Q: The target is a YqcC-like domain-containing protein from Gammaproteobacteria: MSTKHQQLPLLLNALTTALRASNLWQIEQPSTSALASRQPFCIDTLSFAQWLQFIFIEKMQEMLKKNLALPTQISLCPMAEEAFKEKGNTAAELINVIADIDELLSGKREQHLYVR

The starting minibinder is: SKIDFSKLSPSELRRIIEEALDEMMDRAKEIEVQERLADLIGEFYFKPAKTREELIKLAEEIEDLYEEVYGEEIFQ

The two are predicted to dock like this:
């Protein structure tokens, strides 16, 4: 099991925690069947936070469960900085976790806000 | 390809791409194929804003990989 496969579950849990702490995690409990099929991939129909919750986390967890190679061409942080710019410091942890995920998977950290 | 992608809506394109990637996730056994598949998965799932033309290009890339590896057309 690679370092990416060992660390990514921890970062996905941190991402979930950060989304909840920023009040960006949806509190409604959809039916079990709805969770698997709900999300279009168009930015006009999903916020970036919804995309993280219902598309990114779910697909990455599936790839981990199937022990598949993980994507390396990923750069989420620039989109996160734009999407959460109105949140100010309350999004700092969220942005850092997303940058950590970028760094783990791609080896790159394109972060300009709240750099630690 | 037997399917004319230019006649499909963005929703139809997303559906056939999703189904193709799911099949390849279960079928890909060799690490080199898995790595190329992971890149396509990242392109489709982890870059959320895609135009219809970008979806067509992605479907074509998936089709090319599938035919290269398995000698079959996936969208028939």
């Amino acid at each position: 099991m690679s370092t990416k496969h060992q660390q990514l579950p921890l970062l996905l849990n941190a991402l979930t925690t950060a989304l909840r702490a920023s009040n960006l995690w949806q509190i409604e409990q959809p039916s079990t069947s709805a969770l698997a099929s709900r999300q279009p991939f168009c930015i006009d129909t999903l916020s970036f936070a919804q995309w993280l919750q219902f598309i990114f986390i779910e697909k990455m967890q599936e790839m981990l469960k199937k022990n598949l190679a993980l994507p390396t061409q990923i750069s989420l942080c620039p989109m996160a900085e734009e999407a959460f710019k109105e949140k100010g410091n309350t999004a700092a942890e969220l942005i850092n976790v997303i940058a950590d995920i970028d760094e783990l998977l791609s080896g790159k950290r394109e972060q300009h806000l709240y750099v630690r | 390809s037997k399917i004319d992608f230019s006649k499909l809506s963005p929703s139809e394109l997303r559906r056939i791409i999703e189904e193709a990637l799911d099949e390849m996730m279960d079928r890909a056994k060799e690490i080199e194929v898995q790595e190329r598949l992971a890149d396509l998965i990242g392109e489709f799932y982890f870059k959320p804003a895609k135009t219809r033309e970008e979806l067509i290009k992605l479907a074509e890339e998936i089709e090319d990989l599938y035919e290269e590896v398995y000698g079959e057309e996936i969208f028939q």

Where do they meet?

A: Binder Phe46 rests against target Trp51, Phe56, Lys59, Met60, Pro71 and Ile74, a largely hydrophobic patch, while two binder helices contact the surface nearby. All structures and binding outcomes here are computed, not measured. Below, substituted residues are the binder's and their partners the target's. The starting design is the first reference.

Q: What does Gly42Val/Phe46Met do?

A: Gly42, in helix 2, grazes Pro71, and Phe46, in the following loop, covers the patch. The ranking is essentially unchanged, so the reference stays. Met46 loses Pro71 and Ile74, but Val42 packs against Pro71, perhaps compensating.

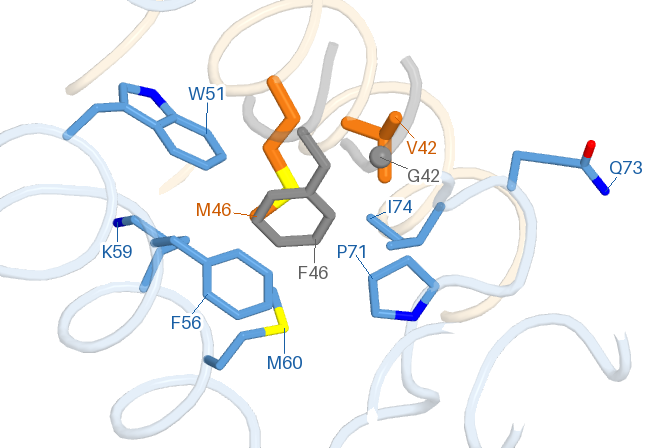
Gly42Val/Phe46Met by target Trp51, Phe56 and Pro71, with old side chains gray, new ones orange and target residues blue. The close-ups each come from a single predicted structure, whose polar contacts are dashed; only those that persist from model to model count as bonds in the text.

Q: And Met25Glu/Gln34Met?

A: Met25, in helix 1, contacts Glu62 and Leu68; Gln34, in helix 2, also meets Leu68. The variant ranks far lower. Its placement is uncertain, so neither substitution can be singled out.

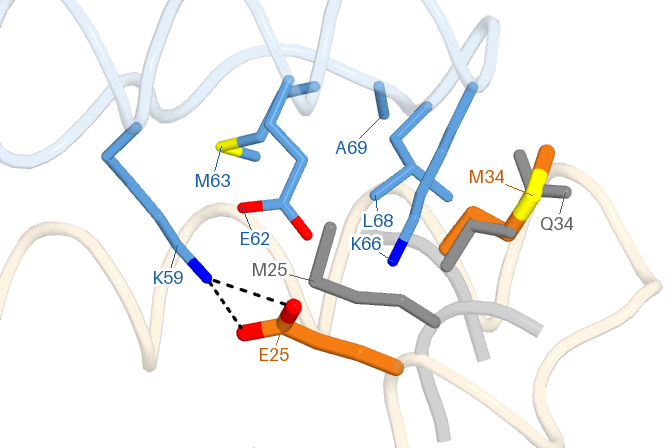
Met25Glu/Gln34Met near target Glu62 and Leu68.

Q: How about Asp26Trp/Tyr45Trp?

A: Asp26, in helix 1, forms a salt bridge with Lys66, and Tyr45, in helix 2, leans on Lys59. The modelled interface deteriorates sharply. Trp45 keeps Lys59, but Trp26 finds no stable partner; losing the charge pair may contribute.

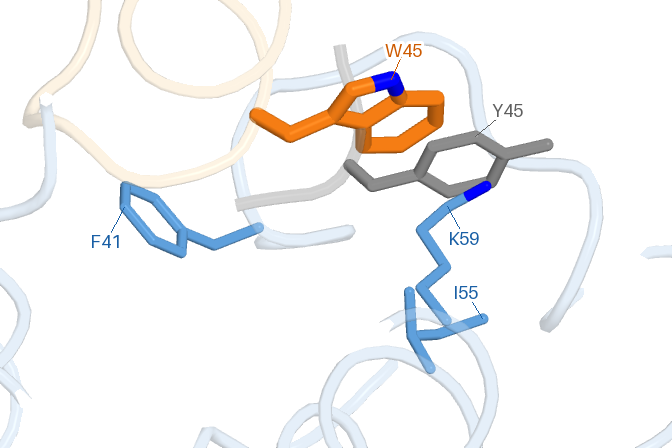
Tyr45Trp near target Phe41, Ile55 and Lys59.

Q: What about Met25Phe/Phe46Ile/Pro48Asp?

A: Met25 meets Glu62 and Leu68, Phe46 covers the patch, and loop residue Pro48 brushes Phe41. This is predicted to bind much worse. No reliable pose emerges; branched isoleucine may fit the patch poorly, though that is not isolated.

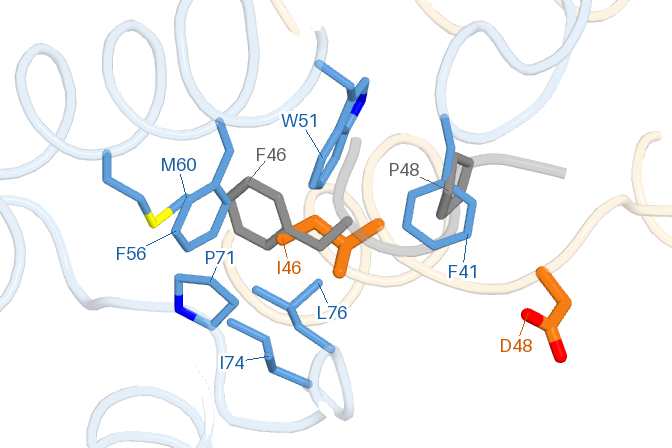
Phe46Ile/Pro48Asp near target Phe41, Trp51 and Phe56.

Q: What happens with Phe44Ile/Phe46Tyr?

A: Phe44, in helix 2, has no steady partner, while Phe46 sits on the patch. The modelled interface improves, making this the reference. Ile44 also lacks a steady partner. Tyr46 keeps most of the packing and adds a backbone-to-backbone hydrogen bond with Ser75. The pose shifts: binder Arg14 reaches Pro40 and binder Asp39 hydrogen-bonds to Thr72, while binder Asp22 and Met25 lose contacts. The new seating may explain the gain.

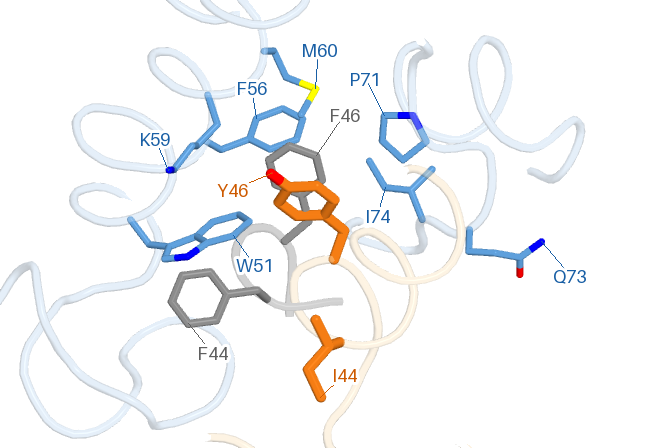
Phe44Ile/Phe46Tyr near target Trp51, Phe56 and Ile74.

Q: And Arg14Glu/Gln34Leu?

A: Arg14, in helix 1, hydrogen-bonds to Gln39 and Arg38's backbone and rests on Pro40; Gln34 skims Ala69. The predicted effect is strongly negative. The pose is unresolved, but glutamate cannot donate those hydrogen bonds, which may matter.

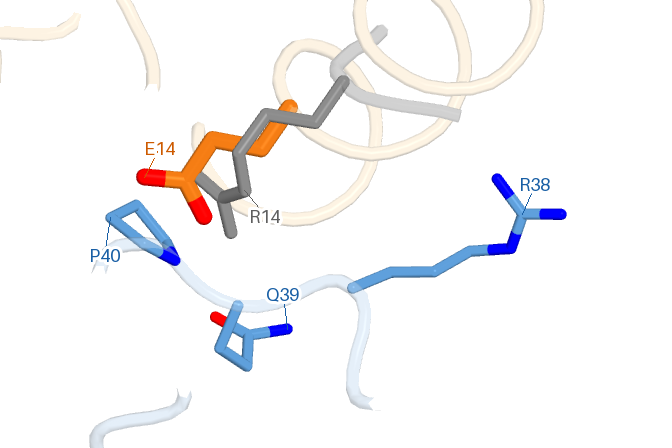
Arg14Glu beside target Arg38, Gln39 and Pro40.

Q: What of Ala38Trp/Tyr45Met?

A: Ala38, in helix 2, sits against Ala69, and Tyr45 lightly touches Phe41 and Trp51. The modelled interaction gets far weaker. There is no dependable placement, possibly because tryptophan crowds a space suited to alanine.

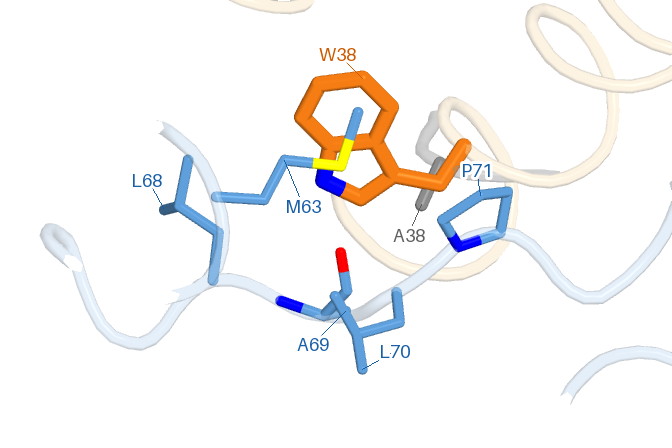
Ala38Trp near target Leu68, Ala69 and Pro71.

Q: How does Glu18Gln/Gly42Lys/Tyr46Ala fare?

A: Glu18, in helix 1, pairs with Arg38, Gly42 grazes Pro71 and Gln73, and Tyr46 covers the patch. It ranks much lower. No convincing pose remains; removing both a ring and a salt bridge could be responsible.

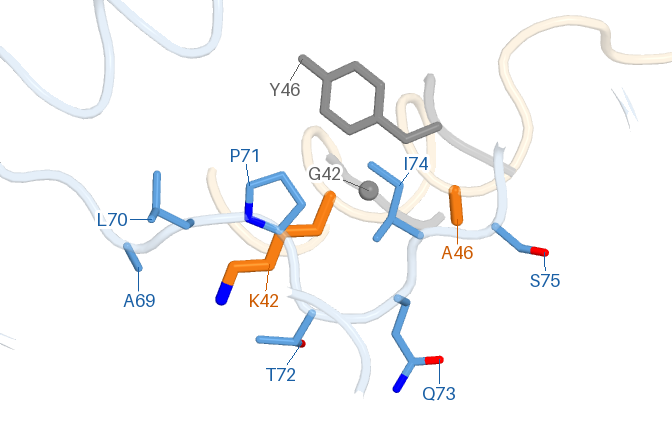
Gly42Lys/Tyr46Ala near target Pro71, Gln73 and Ile74.

Q: And Gly42Ala/Tyr46Phe?

A: Gly42 lies by Pro71 and Gln73, and Tyr46 combines patch packing with the Ser75 bond. Predicted binding is far worse. Phe46 packs on the same residues, but the Ser75 bond and binder Asp39's bonds to Thr72 disappear. Either the added methyl or the missing hydroxyl might unsettle the seating.

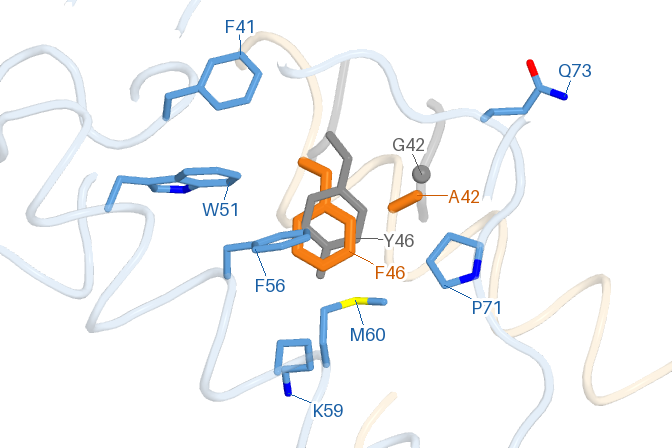
Gly42Ala/Tyr46Phe near target Trp51, Phe56 and Pro71.

Q: What does Ile41Tyr/Tyr45Trp/Pro48Leu do?

A: The old contacts are all light: helix 2's Ile41 with Met63, Tyr45 with Phe41 and Trp51, and Pro48 with Phe41 and Ser75. The modelled interface deteriorates greatly. Its geometry is uncertain; the combined bulk may not fit.

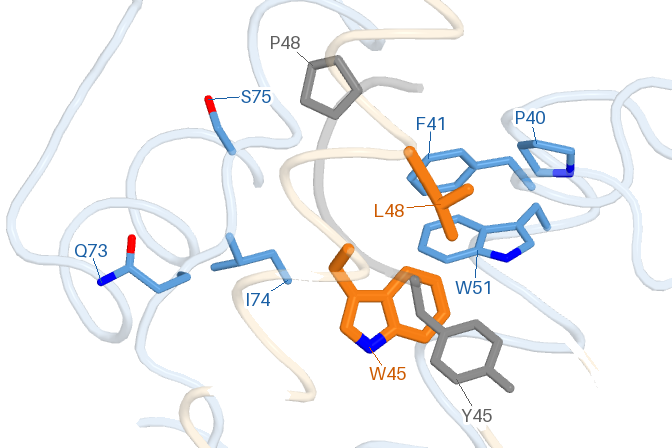
Tyr45Trp/Pro48Leu near target Phe41, Trp51 and Ser75.

Q: How about Arg14Tyr/Gln34Met/Gly42Asn?

A: Arg14 engages Arg38, Gln39 and Pro40, Gln34 brushes Ala69, and Gly42 skims Pro71 and Gln73. The variant ranks far below the reference. Without a trustworthy pose, the cause stays open.

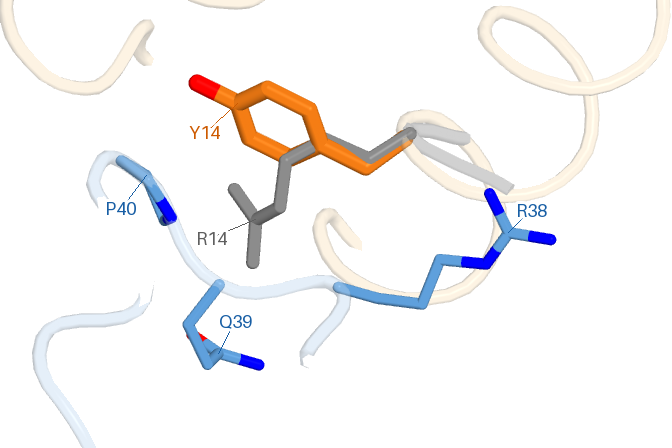
Arg14Tyr, overlaid on the reference pose, beside target Arg38, Gln39 and Pro40.

Q: And Glu43Asn/Ala49His?

A: Glu43, in helix 2, rests on Gln73, and loop residue Ala49 on Pro40. The modelled interaction becomes much weaker. The binder has no clear placement; histidine may be too large beside Pro40.

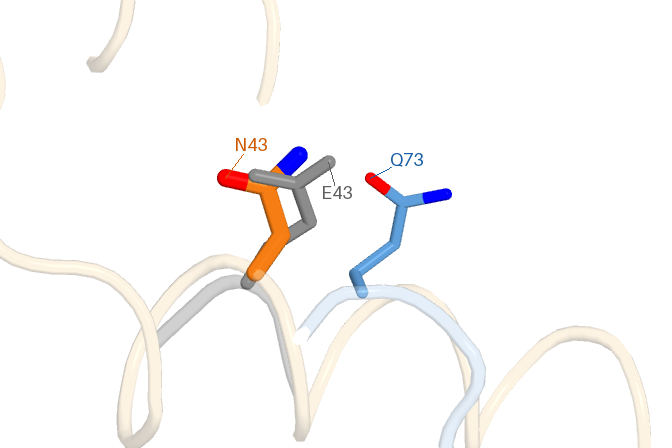
Glu43Asn beside target Gln73.

Q: What about Glu18Ser/Met25Glu?

A: Glu18 packs and pairs with Arg38, while Met25 now has no steady partner. This is predicted to bind better and becomes the reference. Ser18 still touches Arg38, binder Tyr45 joins it, and Glu25 forms a salt bridge with Lys59, plausibly putting an idle position to use. Met25Glu also appeared in a much lower-ranked variant, so its value may depend on the pose or the accompanying substitution.

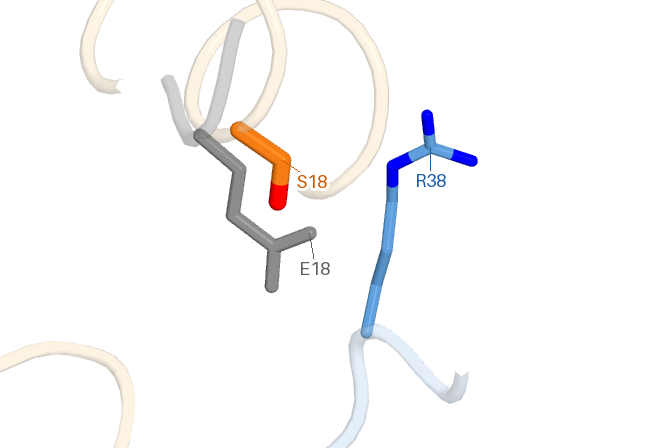
Glu18Ser beside target Arg38.

Q: What happens with Arg14Gln/Glu43Ile/Arg52Lys?

A: Arg14 now only grazes Arg38, Gln39 and Pro40, Glu43 rests on Gln73, and Arg52, in helix 3, has no steady partner. The predicted effect is positive, and all three carry forward. Gln14 hydrogen-bonds to Arg38's backbone, Ile43 keeps Gln73, and Lys52 remains unengaged. Binder Asp22 gains a salt bridge with Arg38, and binder Lys47 reaches Ser75. Removing a positive charge near Arg38 may help, though credit cannot be divided.

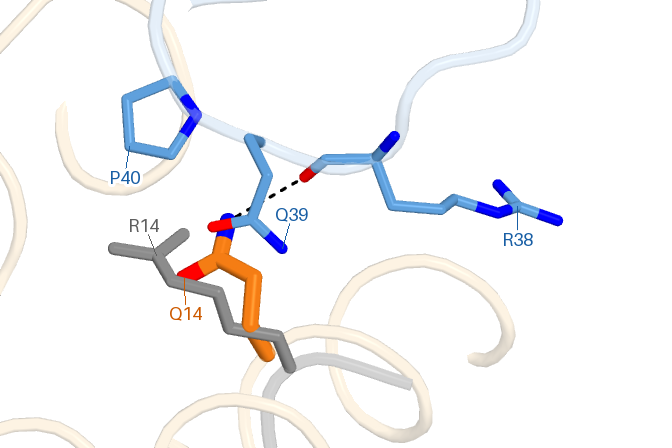
Arg14Gln beside target Arg38, Gln39 and Pro40.

Q: And Ile44Val/Tyr46Asp?

A: Ile44 brushes Pro40, and Tyr46 holds the patch and Ser75. The variant ranks far lower. The pose shifts, Val44 meets Phe41, and Asp46 merely skims Gln73 through Leu76. A short, charged side chain probably cannot replace a ring on this hydrophobic surface.

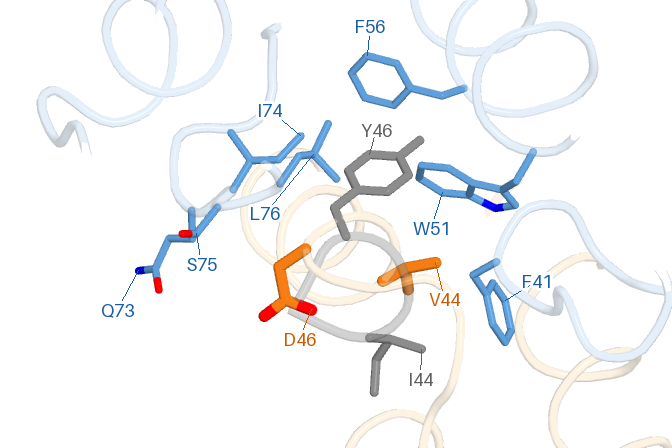
Ile44Val/Tyr46Asp near target Phe41, Trp51 and Ile74.

Q: How does Glu19Lys/Asp22Met fare?

A: Both sit in helix 1, Glu19 grazing Arg38 and Asp22 forming a salt bridge with it. The modelled interface deteriorates severely. Met22 packs on Arg38, Lys19 has no steady partner, and binder Gln14 and Tyr45 lose their Arg38 contacts. Removing two acids and adding a positive charge near that arginine is likely unfavorable.

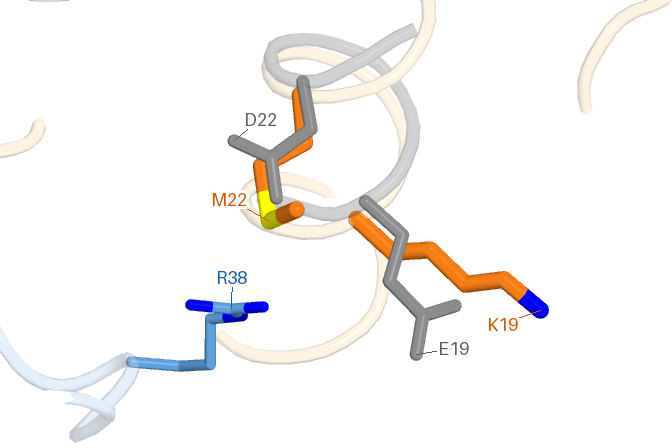
Glu19Lys/Asp22Met beside target Arg38.

Q: Which design is best overall?

A: The one carrying Arg14Gln/Glu18Ser/Met25Glu/Glu43Ile/Phe44Ile/Phe46Tyr/Arg52Lys. It is predicted to bind far better than the start, with a confidently modelled interface: SKIDFSKLSPSELQRIISEALDEMEDRAKEIEVQERLADLIGIIYYKPAKTKEELIKLAEEIEDLYEEVYGEEIFQ

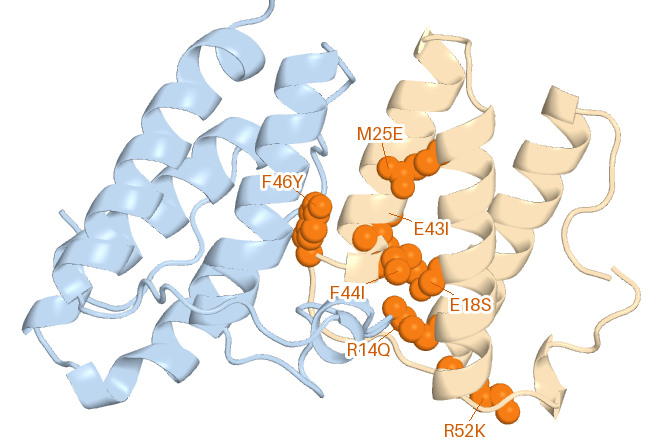
The final complex, with the target pale blue, the binder pale orange and side chains differing from the start as orange spheres.

Q: What does this target want from a binder?

A: The predictions favor a large, uncharged side chain at binder position 46, tyrosine in the best design, covering target Trp51, Phe56, Met60, Pro71 and Ile74, with its backbone bonded to Ser75. Around it they favor binder acids at 22 and 25 facing target Arg38 and Lys59, and a hydrogen-bond donor at 14 for Arg38's backbone. Binder Asp39, Ile43 and Lys47 hold the target loop from Thr72 to Ser75.

They argue against small or charged residues at binder position 46, extra bulk at 38 or 45, and swapping the acids near target Arg38 for nonpolar or positive side chains. Because every variant combines substitutions, these remain inferences about individual positions.